# Fitting a nanobody to a DUF4116 domain

How do you cover a surface where aromatic rings, charged side chains and polar amides sit side by side? The rings offer room for packing, but burying their polar neighbors costs energy unless the binder replaces the hydrogen bonds they make with water. That is the problem posed by this site on a DUF4116 domain-containing protein from Streptobacillus moniliformis. All structures and binding effects here are model predictions, and experiments could disagree.

Target sequence: NGGSLEYASDRLKDDEKIVLEAVKRYGWSLKYASDRLKDDKEVVLETIERYGWSLEYASDRLKDDEEIVLEAVKNNSLSLDYASDRLKND

Starting nanobody (VHH): QVQLVESGGGLVRPGGSLRLSCAASGSSINDYILGWYRQAPGKQRELVANINSEGFTDYADSVKGRFTISRDNAKNAVYLQMNSLKPEDTAVYYCNANDQENGKLDYWGQGTQVTVSS

Predicted complex (target, then binder):
């Protein structure tokens, strides 16, 4: 069964501890996390450290964050496709 | 540094199965995060399946239940078993390896063509 959070309750998808553990094992976990946690820099950094491609699921704010985008692209070069238009042109 | 060579692609009818292999050489894949990507004509390359160094697997929604990624660290190889193939699965499939040590960039194979057609 793919995606550790896909079938979890809304409460668990918004639980920082649960989501942090999930993103270590399953890069697609961020897709199923709450909008709040998709906008959480710590959660997103933890995710893209291993699974740069998961930048796709981060908030628009974090897709425009230079530190986040650089870390994602270092991990996976295709991740630049998911960065903000501003950072793609940089 | 690792070199990746995919094989196992081909022409298959809808509903059929194929098994893709990716042989790695130059370095052990034991600590790598491995994945299969695909690129259909006119589309961006997309991740299909991922397996981390501890063996946890994850899949794109479009292939869940039909595709299985696995790794054999002793053979330095990663595999994609593709069942119940659909015309939409037609693409060049690429193996990807990410070396988590020291933040190195990922490595790509040359790709193998999978064509699902009547």
């Amino acid at each position: 069964n793919g995606g550790s959070l896909e079938y979890a309750s809304d409460r668990l998808k918004d639980d920082e501890k649960i989501v942090l553990e999930a993103v270590k094992r399953y890069g697609w976990s961020l897709k199923y996390a709450s909008d709040r946690l998709k906008d959480d820099k710590e959660v997103v950094l933890e995710t893209i450290e291993r699974y740069g491609w998961s930048l796709e699921y981060a908030s628009d704010r974090l897709k425009d964050d230079e530190e986040i985008v650089l870390e994602a692209v270092k991990n996976n070069s295709l991740s630049l496709d998911y960065a903000s238009d501003r950072l793609k042109n940089d | 540094q690792v070199q990746l060579v995919e094989s196992g692609g081909g022409l298959v009818r809808p509903g059929g199965s194929l098994r893709l292999s990716c042989a790695a050489s130059g370095s052990s894949i034991n600590d790598y995060i491995l994945g299969w990507y695909r690129q259909a004509p006119g589309k961006q390359r997309e991740l299909v399946a991922n397996i981390n160094s501890e063996g946890f697997t994850d899949y794109a929604d479009s292939v869940k239940g039909r595709f299985t990624i696995s790794r054999d660290n002793a053979k330095n190889a990663v595999y994609l078993q593709m069942n119940s193939l659909k015309p939409e699965d037609t693409a060049v499939y690429y193996c990807n390896a990410n070396d988590q040590e020291n933040g190195k960039l990922d490595y790509w194979g040359q790709g193998t063509q999978v064509t699902v057609s009547s």

Numbering runs sequentially along each chain, with no antibody scheme. Mutations are always in the binder, and each trial is compared with the parent sequence, meaning the best design up to that point.

## Trial 1: D58Y/N98S

In CDR2, D58 packs against target Y26 and W28 and hydrogen-bonds to the W28 backbone. In CDR3, N98 rests on target N75 and bonds to its backbone. D58Y/N98S is predicted to weaken binding greatly.

The variant has no reliable pose, so there are no new contacts to read. A bulky tyrosine and a shorter serine may each forfeit a backbone hydrogen bond, but their effects cannot be separated.

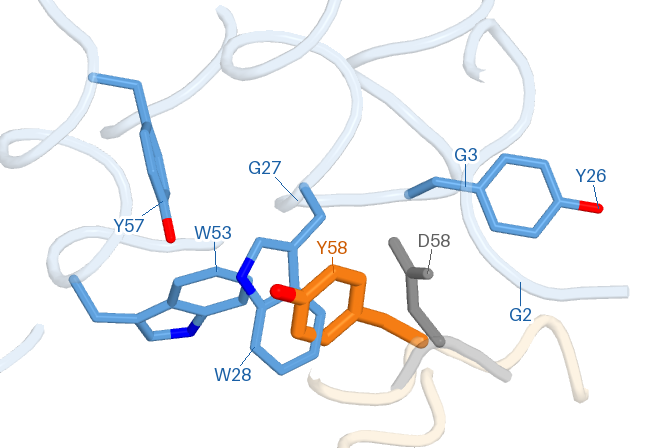
D58Y laid onto the parent's pose near target Y26 and W28, with the old side chain gray, the new one orange and target residues blue. The close-ups each come from a single predicted structure, whose polar contacts are dashed; the discussion ignores those that don't recur across predictions.

## Trial 2: L105G

The CDR3 residue L105 only grazes target K74. L105G is a predicted gain for binding and becomes the parent sequence.

G105 makes marginal contact with target K74 and N75, which hardly explains the gain. Perhaps glycine's backbone freedom lets the loop settle more comfortably.

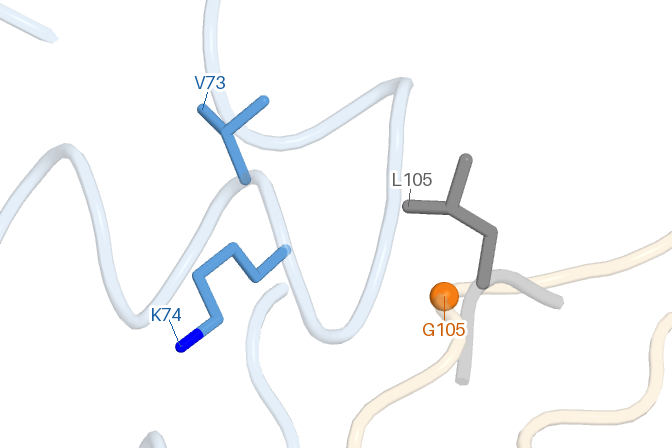
L105G beside target V73 and K74.

## Trial 3: Y59W/D106F

Y59 in CDR2 brushes target W28. D106 in CDR3 packs against target N76 and S77, hydrogen-bonding to the side chain and backbone of S77. For the Y59W/D106F variant, predicted affinity rises, and both mutations join L105G in the parent sequence.

W59 lies against target N1, while F106 keeps the N76 contact and gives up S77. Binder K64 gains a hydrogen bond to target Y7, and binder Q100 gains one to the target K74 backbone, although binder W108 loses its bond to S77. Added packing and a resettled CDR3 may outweigh the lost bonds, but neither mutation can take sole credit.

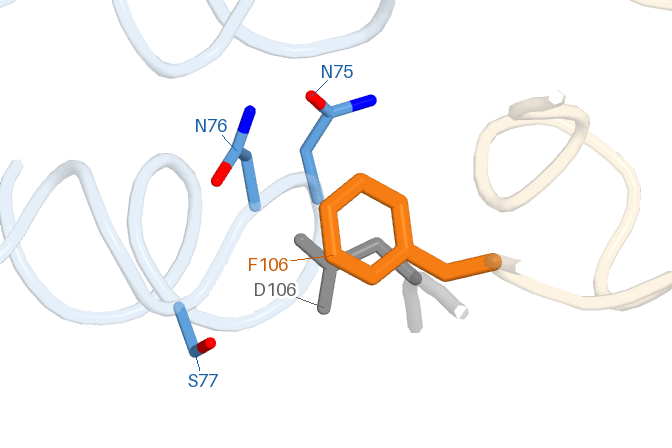
D106F beside target N75, N76 and S77.

## Trial 4: F56E/W59Y

F56 in CDR2 packs against target R25 and Y26, and W59 against target N1. F56E/W59Y is likely a major setback, so the parent stays.

E56 forms a salt bridge with R25 and a hydrogen bond to Y26, while the restored Y59 just grazes target W28. However, the pose shifts, and framework Y37 leaves target N76 and L78 for W53. The new charge pair apparently cannot make up for the altered packing.

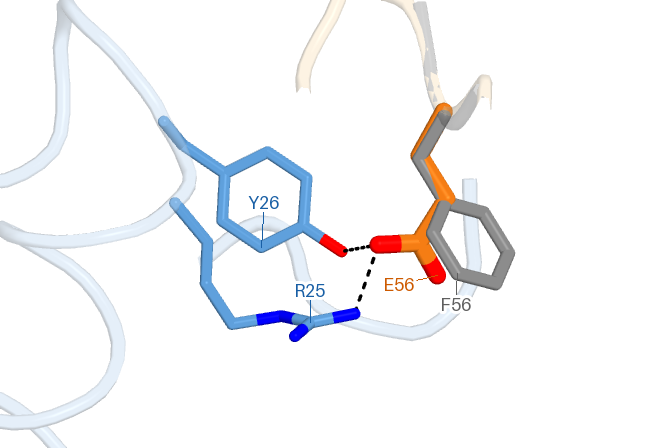
F56E near target R25 and Y26, with the parent laid onto the new pose.

## Trial 5: F56Y/F106H

F56 covers target R25 and Y26, and F106 rests on target N76. F56Y/F106H is predicted to weaken binding sharply and is dropped.

Y56 keeps the same partners, and H106 touches target N75 and N76. Binder Q100 loses its bond to the target K74 backbone and moves against target R50. Both new rings are more polar, and may be costlier to take out of water.

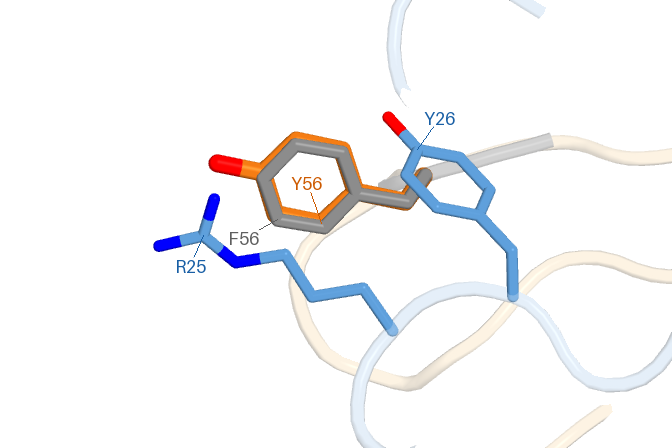
F56Y beside target R25 and Y26.

## Trial 6: N50E/T57L

These CDR2 residues make only light contact, N50 with target W28, Y51 and W53, and T57 with target N1 and Y26. N50E/T57L is a predicted loss for binding and is not kept.

E50 packs against Y51 and W53 and hydrogen-bonds to W53, while L57 skims Y26. The added contacts do not explain the loss, though burying a carboxylate among aromatic rings could cost more than the bond returns.

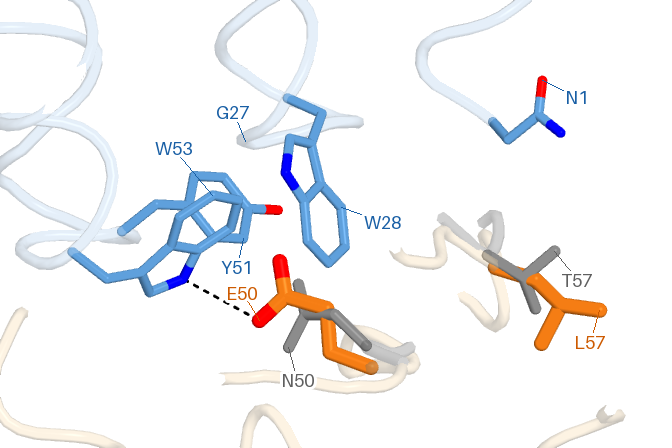
N50E/T57L near target N1, W28, Y51 and W53.

## Trial 7: I33E/E101D

I33 in CDR1 packs against target R50 and Y51. E101 in CDR3 forms a salt bridge with that arginine, while sitting near the like charge of target E49. For the I33E/E101D variant, computed affinity falls, and the parent stands.

E33 retains only Y51, and the shorter D101 hydrogen-bonds to target N75 instead of pairing with R50. Both positions thus let go of the arginine, a plausible reason for the decline.

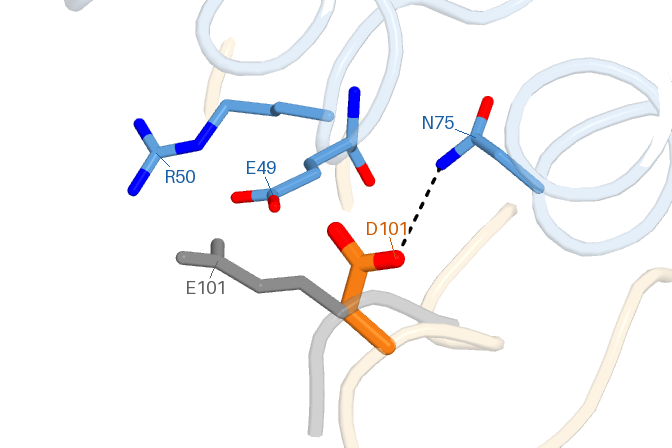
E101D near target E49, R50 and N75.

## Trial 8: F56Y/F106T

The parent's F56 lies on target R25 and Y26, and its F106 on target N76. F56Y/F106T is likely a large setback and is discarded.

Y56 again preserves its neighbors, but T106 loses N76 and scarcely reaches target N75. Threonine is probably too small and polar to replace the phenyl ring, though Y56 may contribute to the loss.

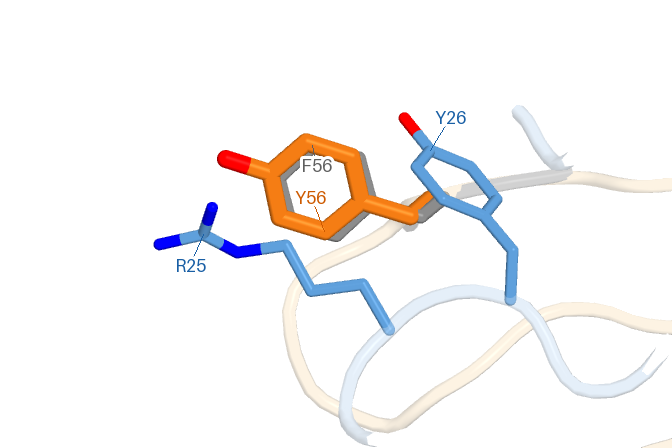
F56Y against target R25 and Y26.

## Trial 9: I33L/F106Y

I33 spans target R50 and Y51, while F106 contacts target N76. I33L/F106Y is expected to weaken binding substantially, leaving the parent in place.

L33 holds only Y51. Y106 still packs against N76 and adds a hydrogen bond to it. That bond evidently does not offset the costs, which may include lost R50 packing and a partly buried hydroxyl.

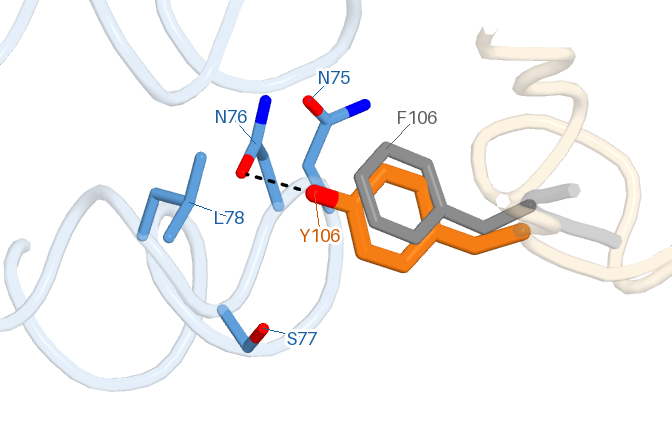
F106Y beside target N75, N76, S77 and L78.

## Trial 10: N52K

N52 in CDR2 hydrogen-bonds to target Y51 and to the backbone of target R25. N52K is a large predicted loss for binding and is rejected.

No trustworthy pose emerges. A compact amide can both donate and accept hydrogen bonds, whereas lysine is long and only donates. It would also bring positive charge toward target K24 and R25.

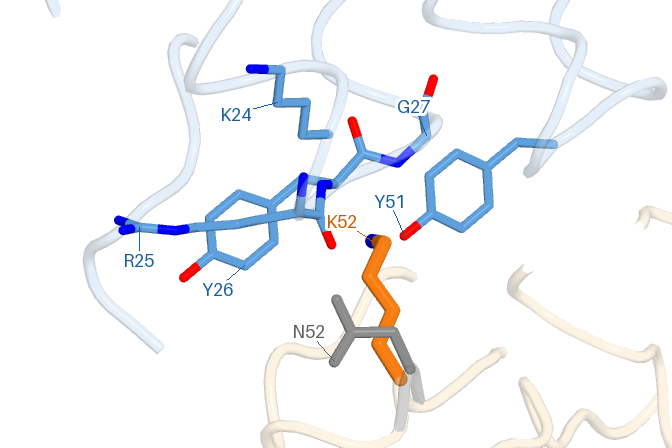
N52K laid onto the parent's pose near target K24, R25 and Y51.

## Trial 11: N52D/F56M

N52 links the target R25 backbone with target Y51, and nearby F56 covers target R25 and Y26. For the N52D/F56M variant, predicted affinity falls steeply, so neither mutation is kept.

D52 loses its hydrogen bonds, and M56 packs only against Y26. Farther away, binder D61 and K64 lose their bonds to target Y32 and Y7. Aspartate matches asparagine in size but lacks its side-chain donor, which may matter here, although M56 complicates the reading.

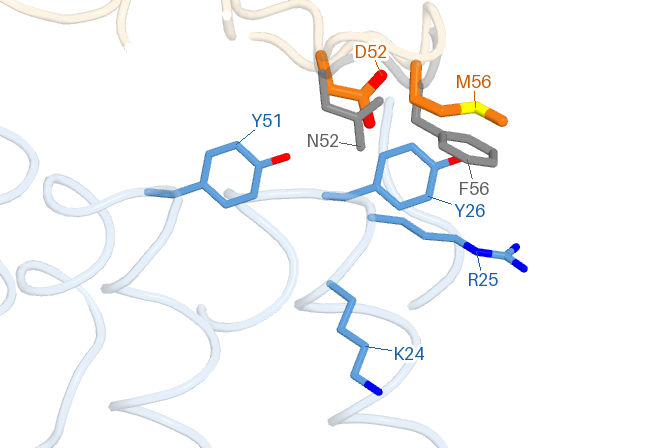
N52D/F56M near target R25, Y26 and Y51.

## Trial 12: I33L

This trial changes only I33, which sits against target R50 and Y51. I33L is likely a setback, and the parent remains.

L33 touches Y51 alone, while binder N52 and Q100 lose their bonds to the backbones of target R25 and K74. Leucine is similarly hydrophobic, so isoleucine's branching probably matters. The loss is milder than in trial 9, suggesting that F106Y adds its own penalty there.

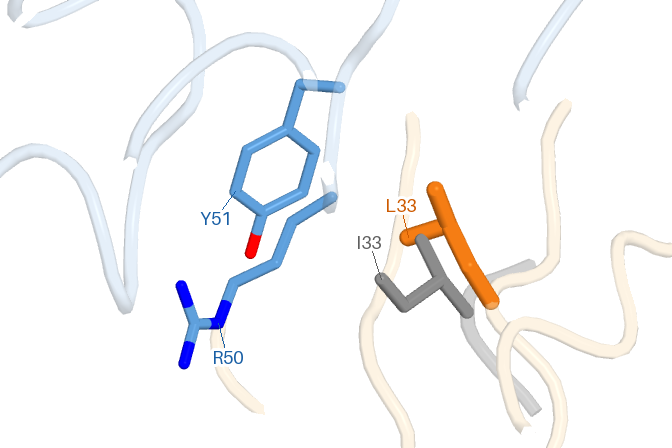
I33L beside target R50 and Y51.

## Trial 13: I33R/N50F

I33 packs against target R50 and Y51, and binder N50 lightly touches target W28, Y51 and W53. I33R/N50F is predicted to weaken binding markedly and is set aside.

R33 keeps both partners but puts a positive charge beside target R50. F50 packs against Y51, which loses its hydrogen bond to binder N52. Repulsion and crowding are both plausible causes.

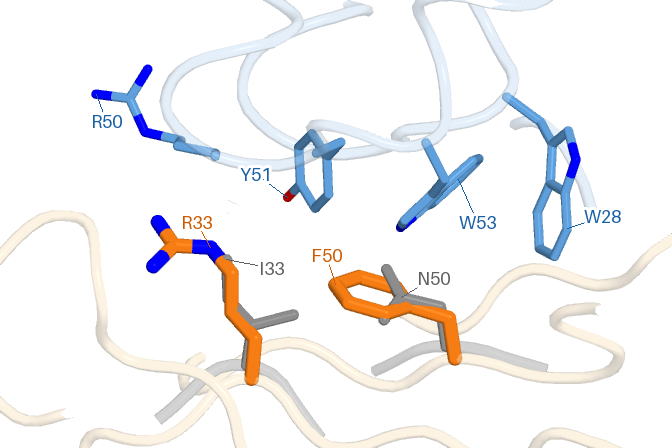
I33R/N50F near target W28, R50, Y51 and W53.

## Trial 14: D58W/N98Y

D58 nestles against target Y26 and W28 and bonds to the W28 backbone. N98 hydrogen-bonds to the side chain and backbone of target N75. D58W/N98Y is a severe predicted loss for binding and is not adopted.

As in trial 1, the variant cannot be placed reliably. Large rings may not fit where short polar groups reach the target backbone, but these positions only ever change together.

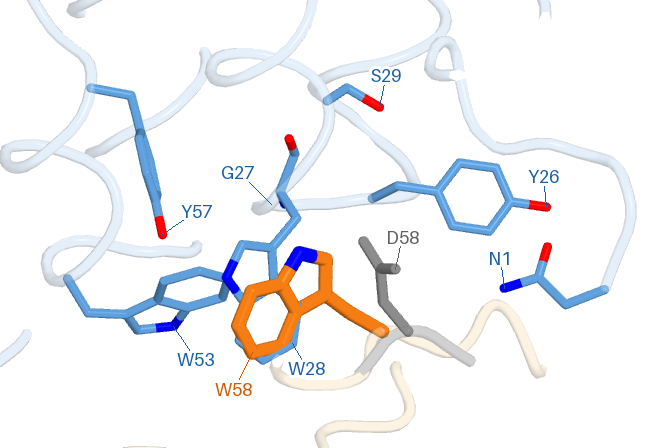
D58W laid onto the parent's pose near target Y26, G27 and W28.

## Trial 15: N50P/F106Y

Binder N50 skims target W28, Y51 and W53, and F106 leans on target N76. For the N50P/F106Y variant, modelled affinity drops far below that of the parent, which is retained.

P50 packs against W28 and W53, and Y106 against target N75 and N76. The pose shifts, breaking the bond from binder N52 to Y51 and pulling binder W59 off target N1. Proline may distort the strand leading into the CDR2 loop, on top of any cost from Y106.

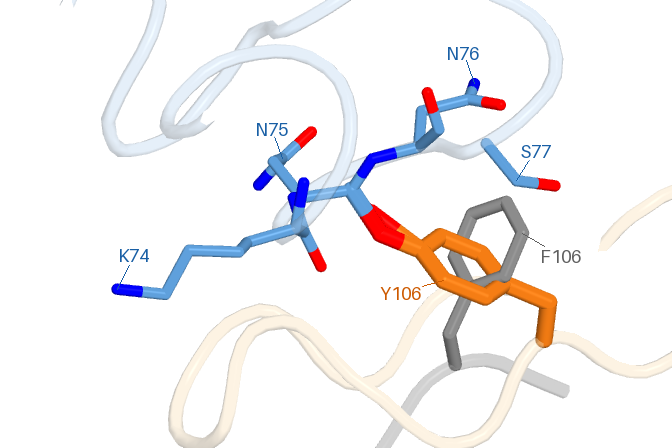
F106Y near target K74, N75, N76 and S77.

## Trial 16: F106H

Here only F106, which packs against target N76, changes. F106H is likely a major setback and is not carried forward.

H106 keeps N76 and gains a hydrogen bond to the target N75 backbone. However, binder Q100 loses its bond to the target K74 backbone, and binder E101 stops packing against target R50. The polar ring seems to rearrange CDR3 unfavorably, and could by itself account for trial 5.

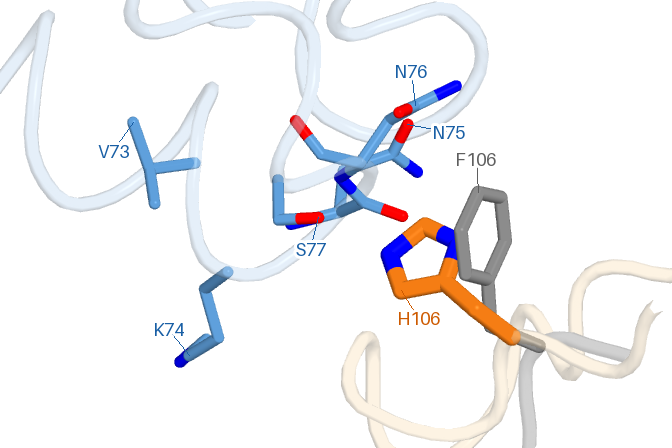
F106H near target K74, N75 and N76.

## Trial 17: F56Y/F106L

F56 sits on target R25 and Y26, and F106 on target N76. F56Y/F106L is predicted to weaken binding, so the parent holds.

Y56 and L106 keep those partners, so the local contacts do not explain the loss. Still, with the same Y56, leucine does less harm than histidine or threonine, suggesting that position 106 prefers a nonpolar side chain.

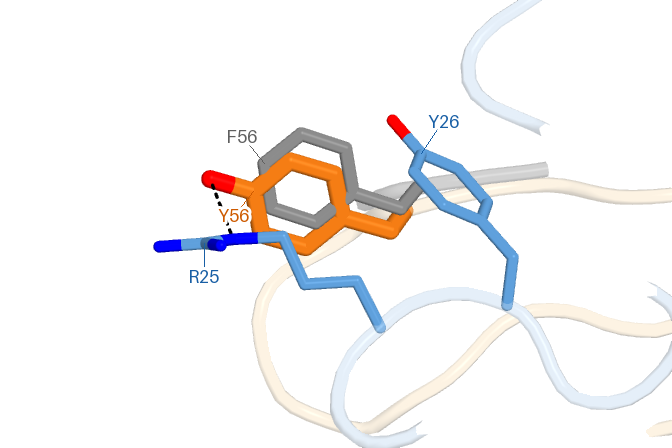
F56Y next to target R25 and Y26.

## The resulting design

The best design is Y59W/L105G/D106F, from trials 2 and 3. It has a confidently modelled interface and is predicted to bind better than the starting nanobody.

Final sequence: QVQLVESGGGLVRPGGSLRLSCAASGSSINDYILGWYRQAPGKQRELVANINSEGFTDWADSVKGRFTISRDNAKNAVYLQMNSLKPEDTAVYYCNANDQENGKGFYWGQGTQVTVSS

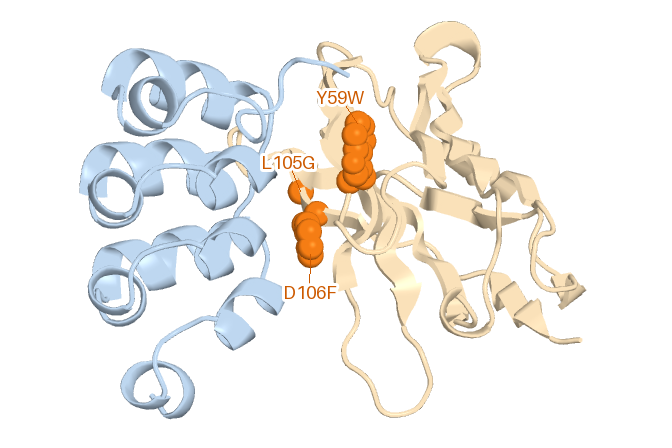
The whole final complex, with the target pale blue, the binder pale orange and side chains that differ from the start as orange spheres.

## What this target wants from a binder

The predictions favor short polar side chains where the binder meets target backbone: N52 at target R25, D58 at W28 and N98 at N75. For packing, they favor I33 against target R50 and Y51, F56 against R25 and Y26, and F106 against N76. Glycine is preferred to leucine at binder position 105. W59 and E101 also belong to the favored design, though neither is tested alone.

The framework supplies untested contacts too. Binder Y37, R45 and W108 surround target L78, binder L47 covers target W28 and W53, and binder D61 and K64 form salt bridges with target K31 and E6.

The predictions argue against polar replacements for F106, lysine at 52 and leucine at 33. On evidence from paired mutations only, they also discourage charge at 33 or 52, big rings at 58 or 98, and replacing N50 or F56. Above all, they favor preserving the existing fit, since a new hydrogen bond or salt bridge repeatedly comes with weaker predicted binding when neighboring contacts give way.